# Reshaping a nanobody against a gp6-like connector protein

The surface covered by this nanobody consisted of an acidic loop, the helix following it and the edges of neighboring helices. It belonged to a phage gp6-like head-tail connector protein from Starkeya novella. All structures and changes in binding came from computer prediction, not laboratory measurement.

Target sequence: MPIVSLEEAKRHLRIEGNVDDALILENIAVAEGYVESFVGTIGEVADYVPDTLKKAVLFMAEYYFDGNNSAKERADELILPYRKWSF

Starting nanobody: QVQLQESGGGLVQAGGSLRLSCAASGNLSRIMYMGWYRQAPGKERELVASITRLGFTVYADSVKGRFTISRDNAKNTVYLQMNSLKPEDTAVYYCAASQSGRSGGGKSDVSAISYWGQGTQVTVSS

Folding the sequences together gives this model.
Amino acid sequence: MPIVSLEEAKRHLRIEGNVDDALILENIAVAEGYVESFVGTIGEVADYVPDTLKKAVLFMAEYYFDGNNSAKERADELILPYRKWSF
Amino acid sequence: QVQLQESGGGLVQAGGSLRLSCAASGNLSRIMYMGWYRQAPGKERELVASITRLGFTVYADSVKGRFTISRDNAKNTVYLQMNSLKPEDTAVYYCAASQSGRSGGGKSDVSAISYWGQGTQVTVSS
Repeated sequence: MPIVSLEEAKRHLRIEGNVDDALILENIAVAEGYVESFVGTIGEVADYVPDTLKKAVLFMAEYYFDGNNSAKERADELILPYRKWSF
Repeated sequence: QVQLQESGGGLVQAGGSLRLSCAASGNLSRIMYMGWYRQAPGKERELVASITRLGFTVYADSVKGRFTISRDNAKNTVYLQMNSLKPEDTAVYYCAASQSGRSGGGKSDVSAISYWGQGTQVTVSS
């Protein structure tokens, strides 16, 4: 039920070859968990996932893969309109 | 600083099974994933299977459904259970460990592997 595929992530990262595939799969899973911690479940029963949240997952996976802080900042900006509020 | 010790290779009849083990020692703090590669005579070294610390796995298409990679985090050991072996599986099998994703340029090939074991021969007779 992941919302981002391995191939989508590899295109985003501009990666050819398969040596890092298991690590990329792990980074996707962790990235989806990060996004879901702010917006709730998106990959389990969602009828529609906004493209902006898919991009947020891609940028977070990039952050986990490369350590690119700009990617994390972009992901956080994309998540912001969808955050759940707590009192 | 990382040492990989392989075991479990040998000669087996087609249809048989083998289990390879790779014990890792040394400074493992930066190892992101481990895996098995194989090289048949006259061929390039190819990925067989890899596994991360959290248990995410990938397999070469040629071994899916027959081989299983697993790890024991307490022992820092990775296993390759090879079932339904075929003569085509004959190769030297290498344990591999990598510290990071890419080194730049987007390549994800064997040059991204940081450490290799010595190799263990697997021979499958018909």

Residues are numbered sequentially along each chain, without an antibody numbering scheme. Each trial swapped nanobody residues in the best design so far, called the reference.

## Trial 1: Phe56 to Met and Gly101 to Thr

Phe56, in CDR2, rested against the target's Leu25, Glu26 and Ala29, while Gly101, in CDR3, grazed its Asp20, Leu23 and Phe65. Carrying both swaps, the nanobody formed a far weaker predicted interaction than the reference. No reliable binding position emerged. Losing the flat ring or crowding the glycine site could have been responsible.

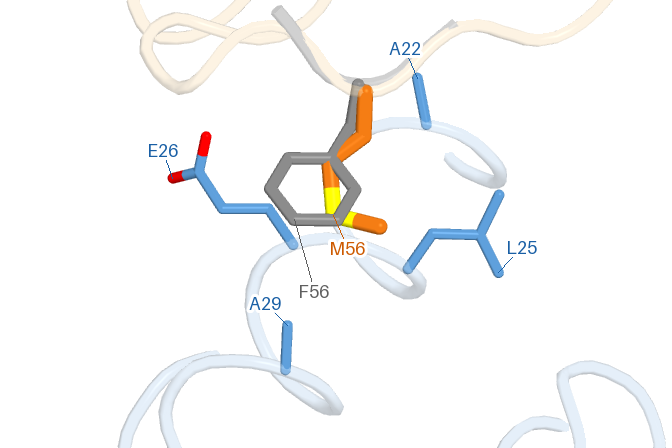
Phe56 to Met overlaid on the reference pose near Leu25, Glu26 and Ala29, with the old side chain gray, the new one orange and target residues blue. Here and below, any dashes link polar atoms that lie close in one sampled model; the description keeps to bonds found in a majority of the models.

## Trial 2: Thr52 to Trp and Val58 to Tyr

In CDR2, Thr52 touched the target's Ala22 and Leu23 and hydrogen-bonded to its Glu26. Val58 lay against target Asp21 and Ala22. Grafting these swaps onto the reference greatly loosened its predicted grip. The placement became uncertain, perhaps because two large rings could not fit against the helix.

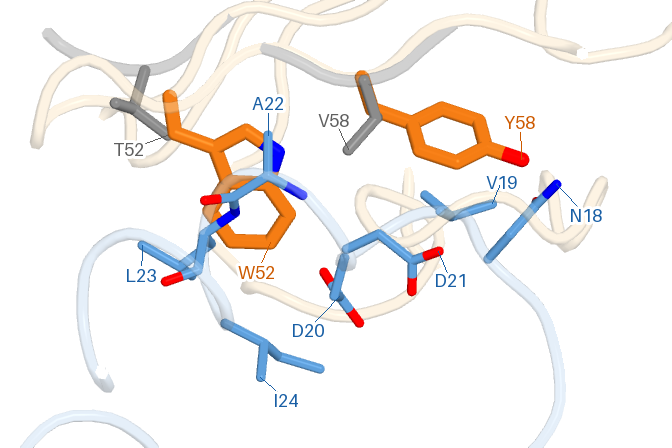
Thr52 to Trp and Val58 to Tyr overlaid on the reference pose beside target Asn18 through Ile24.

## Trial 3: Ser50 to Asn

Ser50, in CDR2, only brushed the target's Ala22. Predicted engagement of the target by the Asn50 variant intensified, and it became the reference. Asn50 hydrogen-bonded to the backbone of target Val19, which its longer side chain probably reached more easily than serine could.

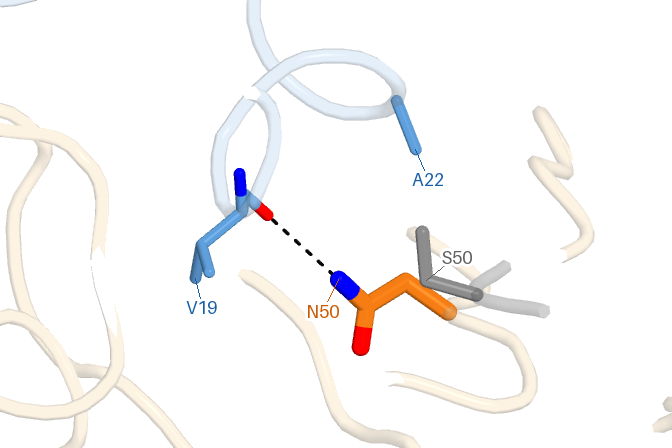
Ser50 to Asn with target Val19 and Ala22.

## Trial 4: Val58 to Thr

Val58 covered the target's Asp21 and Ala22. With threonine there, the modelled interaction was much weaker than the reference's, and no dependable pose was found. Threonine has nearly valine's shape but trades a methyl for a hydroxyl, suggesting that this contact needed to stay nonpolar.

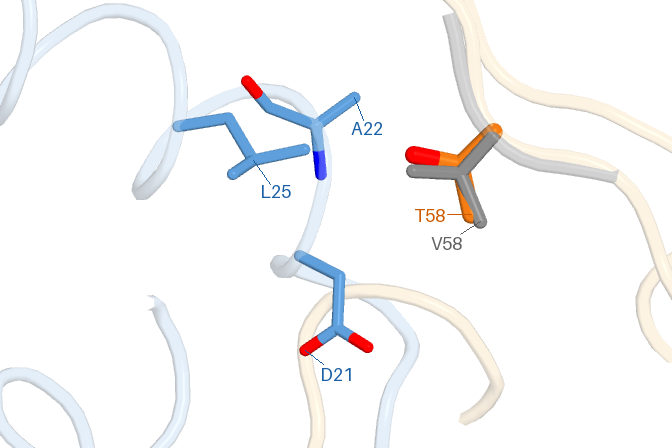
Val58 to Thr overlaid on the reference pose near target Asp21, Ala22 and Leu25.

## Trial 5: Phe56 to Gly and Val58 to Thr

Together, Phe56 and Val58 lined the target helix from Asp21 to Ala29. Adding both swaps sharply loosened the computed grip and left the docking unresolved. Glycine removed a whole side chain, but Thr58 had been damaging alone, so glycine's share was unknown.

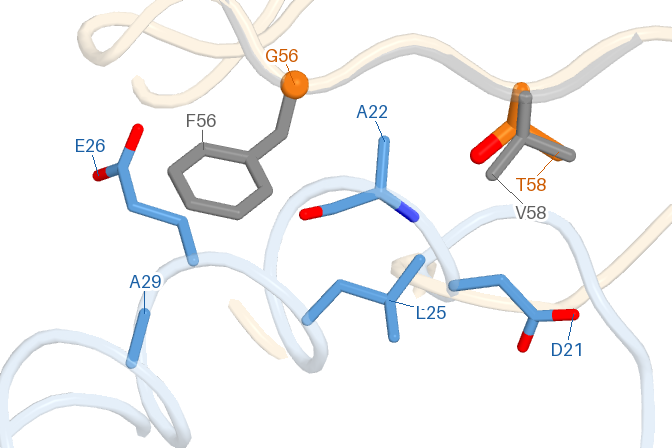
Phe56 to Gly and Val58 to Thr overlaid on the reference pose along target Asp21, Ala22, Leu25, Glu26 and Ala29.

## Trial 6: Thr57 to Asp and Ser108 to Glu

Thr57, in CDR2, skimmed the target's Ala22. Ser108, in CDR3, nestled against target Gly17 and Asp20 and made hydrogen bonds from Asn18 through Asp20. Predicted engagement by this variant waned. Asp57 still skimmed Ala22, but Glu108 merely grazed Val19, and the nanobody's framework Tyr37 lost its contact with that valine. The lost bonds and added negative charge near an acidic surface were plausible causes.

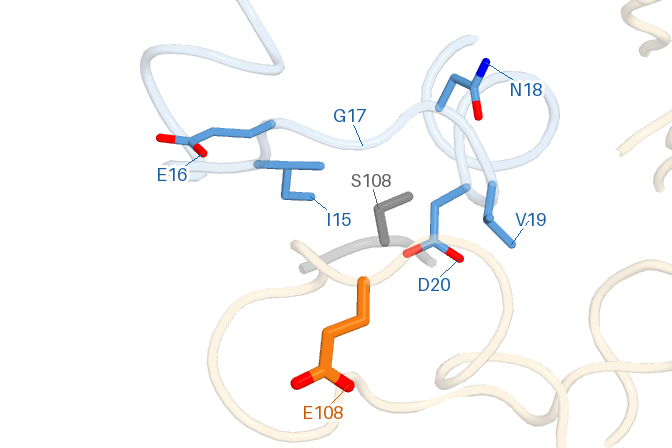
Ser108 to Glu beside target Ile15 through Asp20.

## Trial 7: Thr57 to Pro and Gly106 to Pro

Thr57 made only glancing contact with the target's Ala22, as did Gly106, in CDR3, with its Arg14, Ile15 and Glu16. Carrying two prolines, the nanobody was predicted to bind far more weakly, with no credible placement. Proline restricts the backbone and lacks an amide hydrogen, so either swap may have distorted its loop.

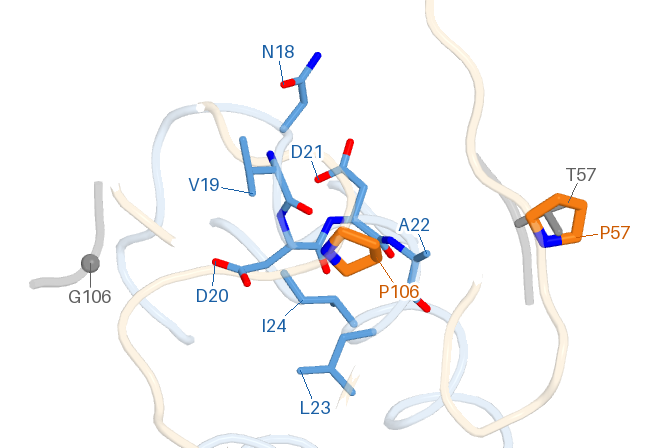
Thr57 to Pro and Gly106 to Pro overlaid on the reference pose, with target Asn18 through Ile24.

## Trial 8: Asn50 to Asp and Phe56 to Leu

Asn50 bonded to the target's Val19 backbone, and Phe56 leaned on its Leu25, Glu26 and Ala29. Grafting in this pair loosened the expected grip severely, leaving the pose in doubt. Aspartate cannot donate a hydrogen bond as asparagine does, and leucine offers less flat surface than phenylalanine. Either could have mattered.

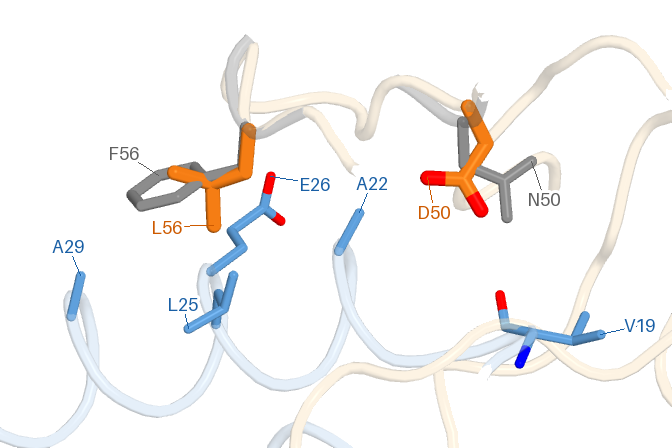
Asn50 to Asp and Phe56 to Leu overlaid on the reference pose near target Val19, Ala22, Leu25, Glu26 and Ala29.

## Trial 9: Gly106 to Asn and Ser108 to Leu

Gly106 lightly touched the target loop, while Ser108 was hydrogen-bonded into it. Modelled engagement fell steeply, and no trustworthy complex formed. Leucine's bulk and lack of a hydroxyl may have disrupted those bonds, although Asn106 was not tested separately.

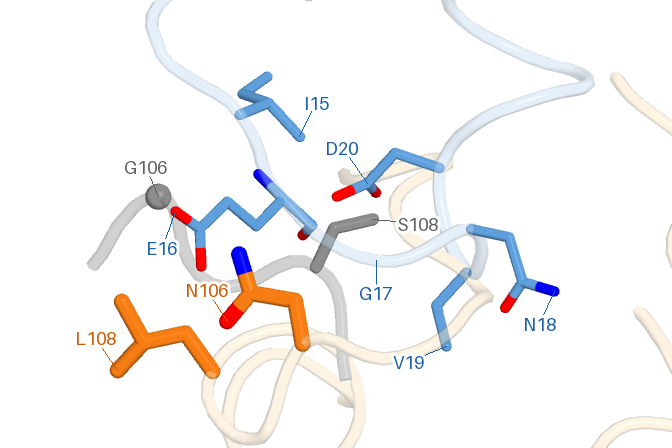
Gly106 to Asn and Ser108 to Leu overlaid on the reference pose beside target Ile15 through Asp20.

## Trial 10: Leu54 to Ile and Gly101 to Arg

Leu54, in CDR2, held the target's Glu26 through packing and a backbone hydrogen bond. Gly101 brushed target Leu23 and Phe65. With both swaps, the predicted interaction was far weaker than the reference's. No convincing pose remained to show whether isoleucine's branching or arginine's charge had interfered.

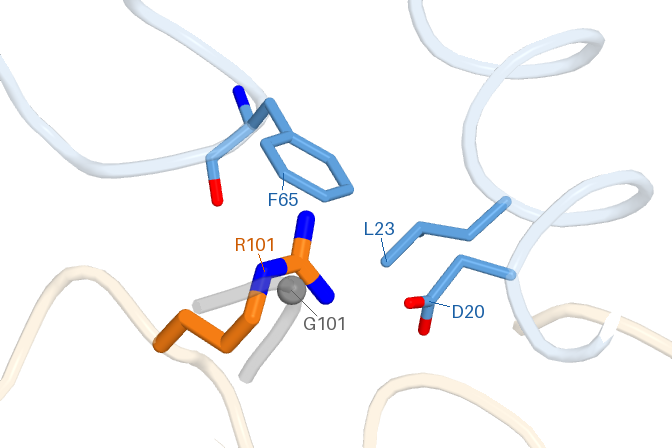
Gly101 to Arg overlaid on the reference pose near target Asp20, Leu23 and Phe65.

## Trial 11: Phe56 to Tyr

Phe56 sat on the target's Leu25, Glu26 and Ala29. Introducing tyrosine greatly loosened the modelled grip. The nanobody moved, and Tyr56 met a different target patch comprising Ile42, Ala46, Val49, Pro50 and Leu53. The original site apparently accommodated the extra hydroxyl poorly.

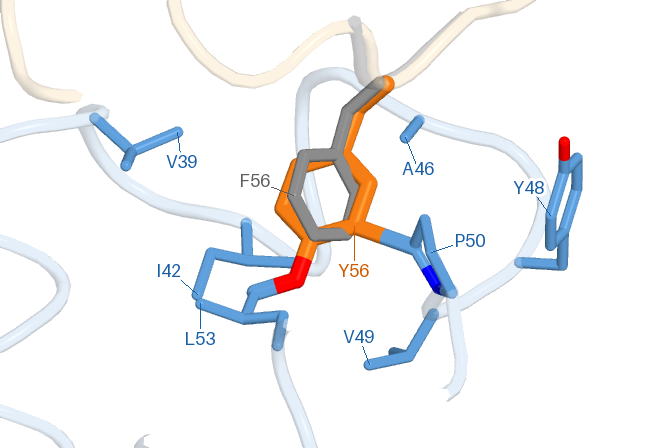
Phe56 to Tyr, with the old nanobody overlaid on the new pose near target Ile42, Ala46, Val49, Pro50 and Leu53.

## Trial 12: Phe56 to Leu and Gly101 to Ser

Phe56 pressed against the target helix, while Gly101 hardly reached target Leu23 and Phe65. Computed engagement dropped sharply, without a reliable pose. Both Leu56 variants had now fared badly, hinting that hydrophobicity could not replace the ring, though each carried a second swap.

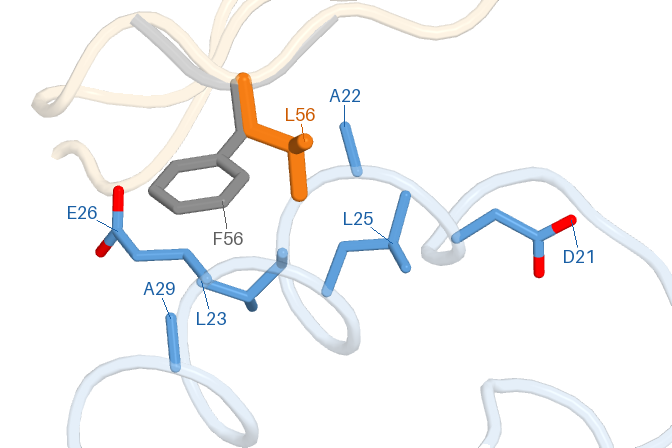
Phe56 to Leu overlaid on the reference pose near target Ala22, Leu25, Glu26 and Ala29.

## Trial 13: Tyr33 to Asn and Ile113 to Phe

Tyr33, in CDR1, lay across the target's Val19, Asp20 and Leu23 and hydrogen-bonded to Asp20. Ile113, in CDR3, grazed target Val19. Carrying these swaps, the nanobody had a much weaker predicted interaction and no clear placement. Asparagine probably could not span tyrosine's contacts, though Phe113 might also have crowded the loop.

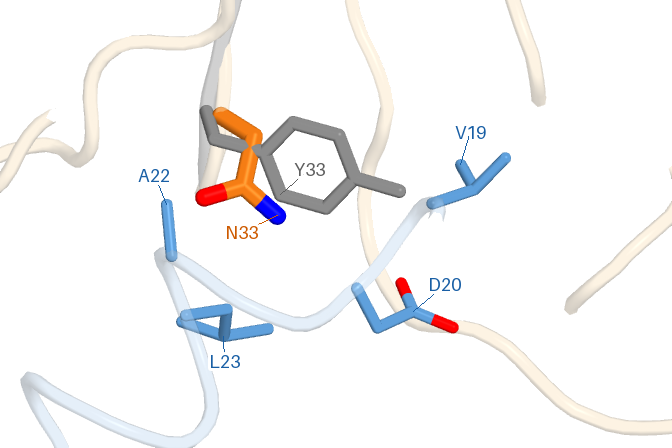
Tyr33 to Asn overlaid on the reference pose near target Val19, Asp20, Ala22 and Leu23.

## Trial 14: Ser108 to Lys

Ser108 bonded to the target loop's backbone and to its Asp20. Grafting lysine onto the reference drastically loosened its predicted grip. Lys108 kept no lasting contact, despite a charge suited to this acidic surface. With the glutamate and leucine variants, this suggested that a small hydrogen-bonding side chain mattered more here than charge.

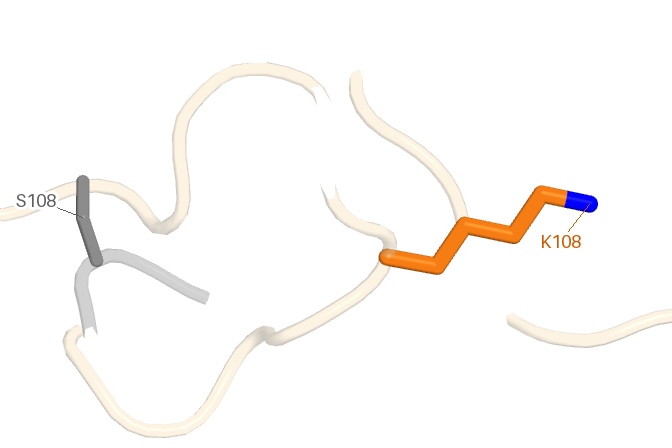
Ser108 to Lys, with the old nanobody overlaid on the new pose and no target residue close enough to draw.

## Trial 15: Gly101 to Leu and Gly106 to Arg

Gly101 skimmed the target's Leu23 and Phe65, and Gly106 its Arg14 through Glu16. Predicted engagement intensified, making this variant the reference. Leu101 had no consistent contact. Arg106 formed salt bridges with target Glu62 and Asp66, hydrogen-bonded to the Leu13 backbone and lay against Leu13, Ile15 and Phe65. Its long stem and positive tip seemed suited to this mixed hydrophobic and acidic patch, but neither swap was tested alone.

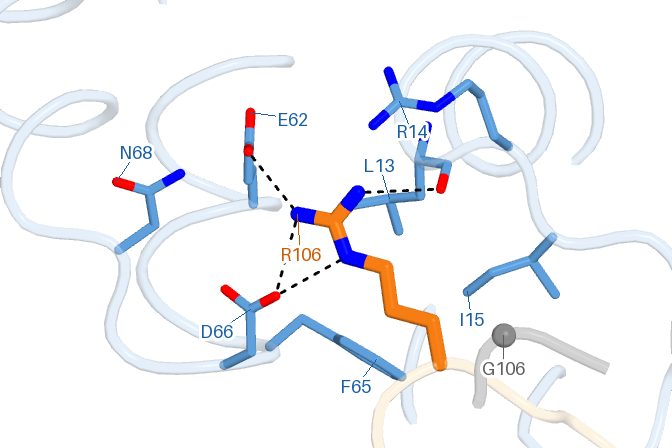
Gly106 to Arg with target Leu13, Ile15, Glu62, Phe65 and Asp66.

## Trial 16: Phe56 to Met

Phe56 still rested on the target's Leu25, Glu26 and Ala29. Carrying methionine, the nanobody formed a far weaker computed interaction than the reference. The pose changed, Met56 touched target Ala22 instead, and the nanobody's Tyr33 lost its packing and hydrogen bond with target Val19. A flexible chain apparently could not hold the position as the ring had.

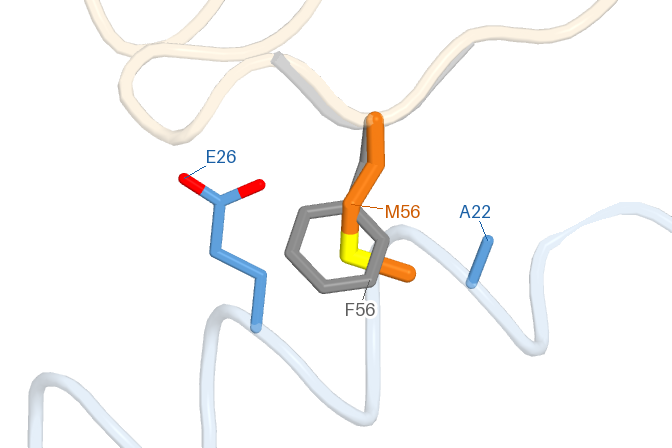
Phe56 to Met, with the old nanobody overlaid on the new pose near target Ala22 and Glu26.

## The resulting design

The best design came from trial 15 and carried Ser50 to Asn, Gly101 to Leu and Gly106 to Arg. Its predicted binding was far better than the starting nanobody's, with a confidently modelled interface. Its Arg102, originally at the target's Leu13, Phe65 and Asp66, now formed a salt bridge with target Asp20.

Final nanobody: QVQLQESGGGLVQAGGSLRLSCAASGNLSRIMYMGWYRQAPGKERELVANITRLGFTVYADSVKGRFTISRDNAKNTVYLQMNSLKPEDTAVYYCAASQSLRSGGRKSDVSAISYWGQGTQVTVSS

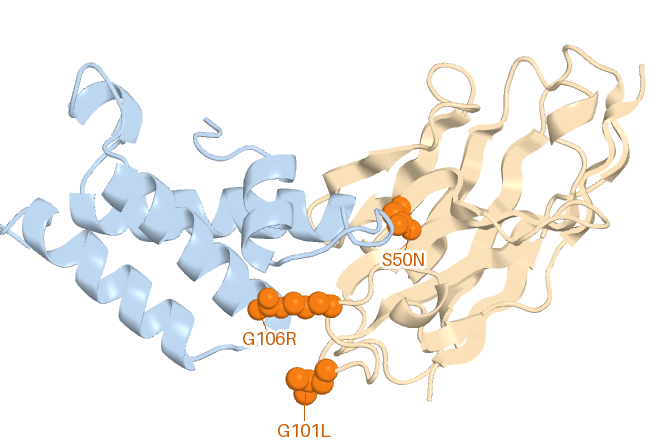
The final complex, with the target pale blue, the nanobody pale orange and side chains that differ from the start as orange spheres.

## What the predictions favor

Along the target helix, the predictions favored phenylalanine at nanobody position 56 and small, nonpolar valine at 58. Thr52 and Leu54 held the target's Glu26, although neither was varied alone.

At the target's Asn18 to Asp20 loop, they favored hydrogen bonding from the nanobody's Tyr33, Asn50 and compact Ser108. Toward target Glu62 and Asp66, they favored a long, positive side chain, supplied by Arg106 in the company of Leu101.

The clearest swaps to avoid were tyrosine or methionine at 56, threonine at 58 and lysine at 108. Bulky rings at 52 and 58, loop prolines and added acidic residues also fared poorly, but only paired swaps tested them. Both predicted gains came from changing residues that had made little contact while leaving the close-fitting ones in place.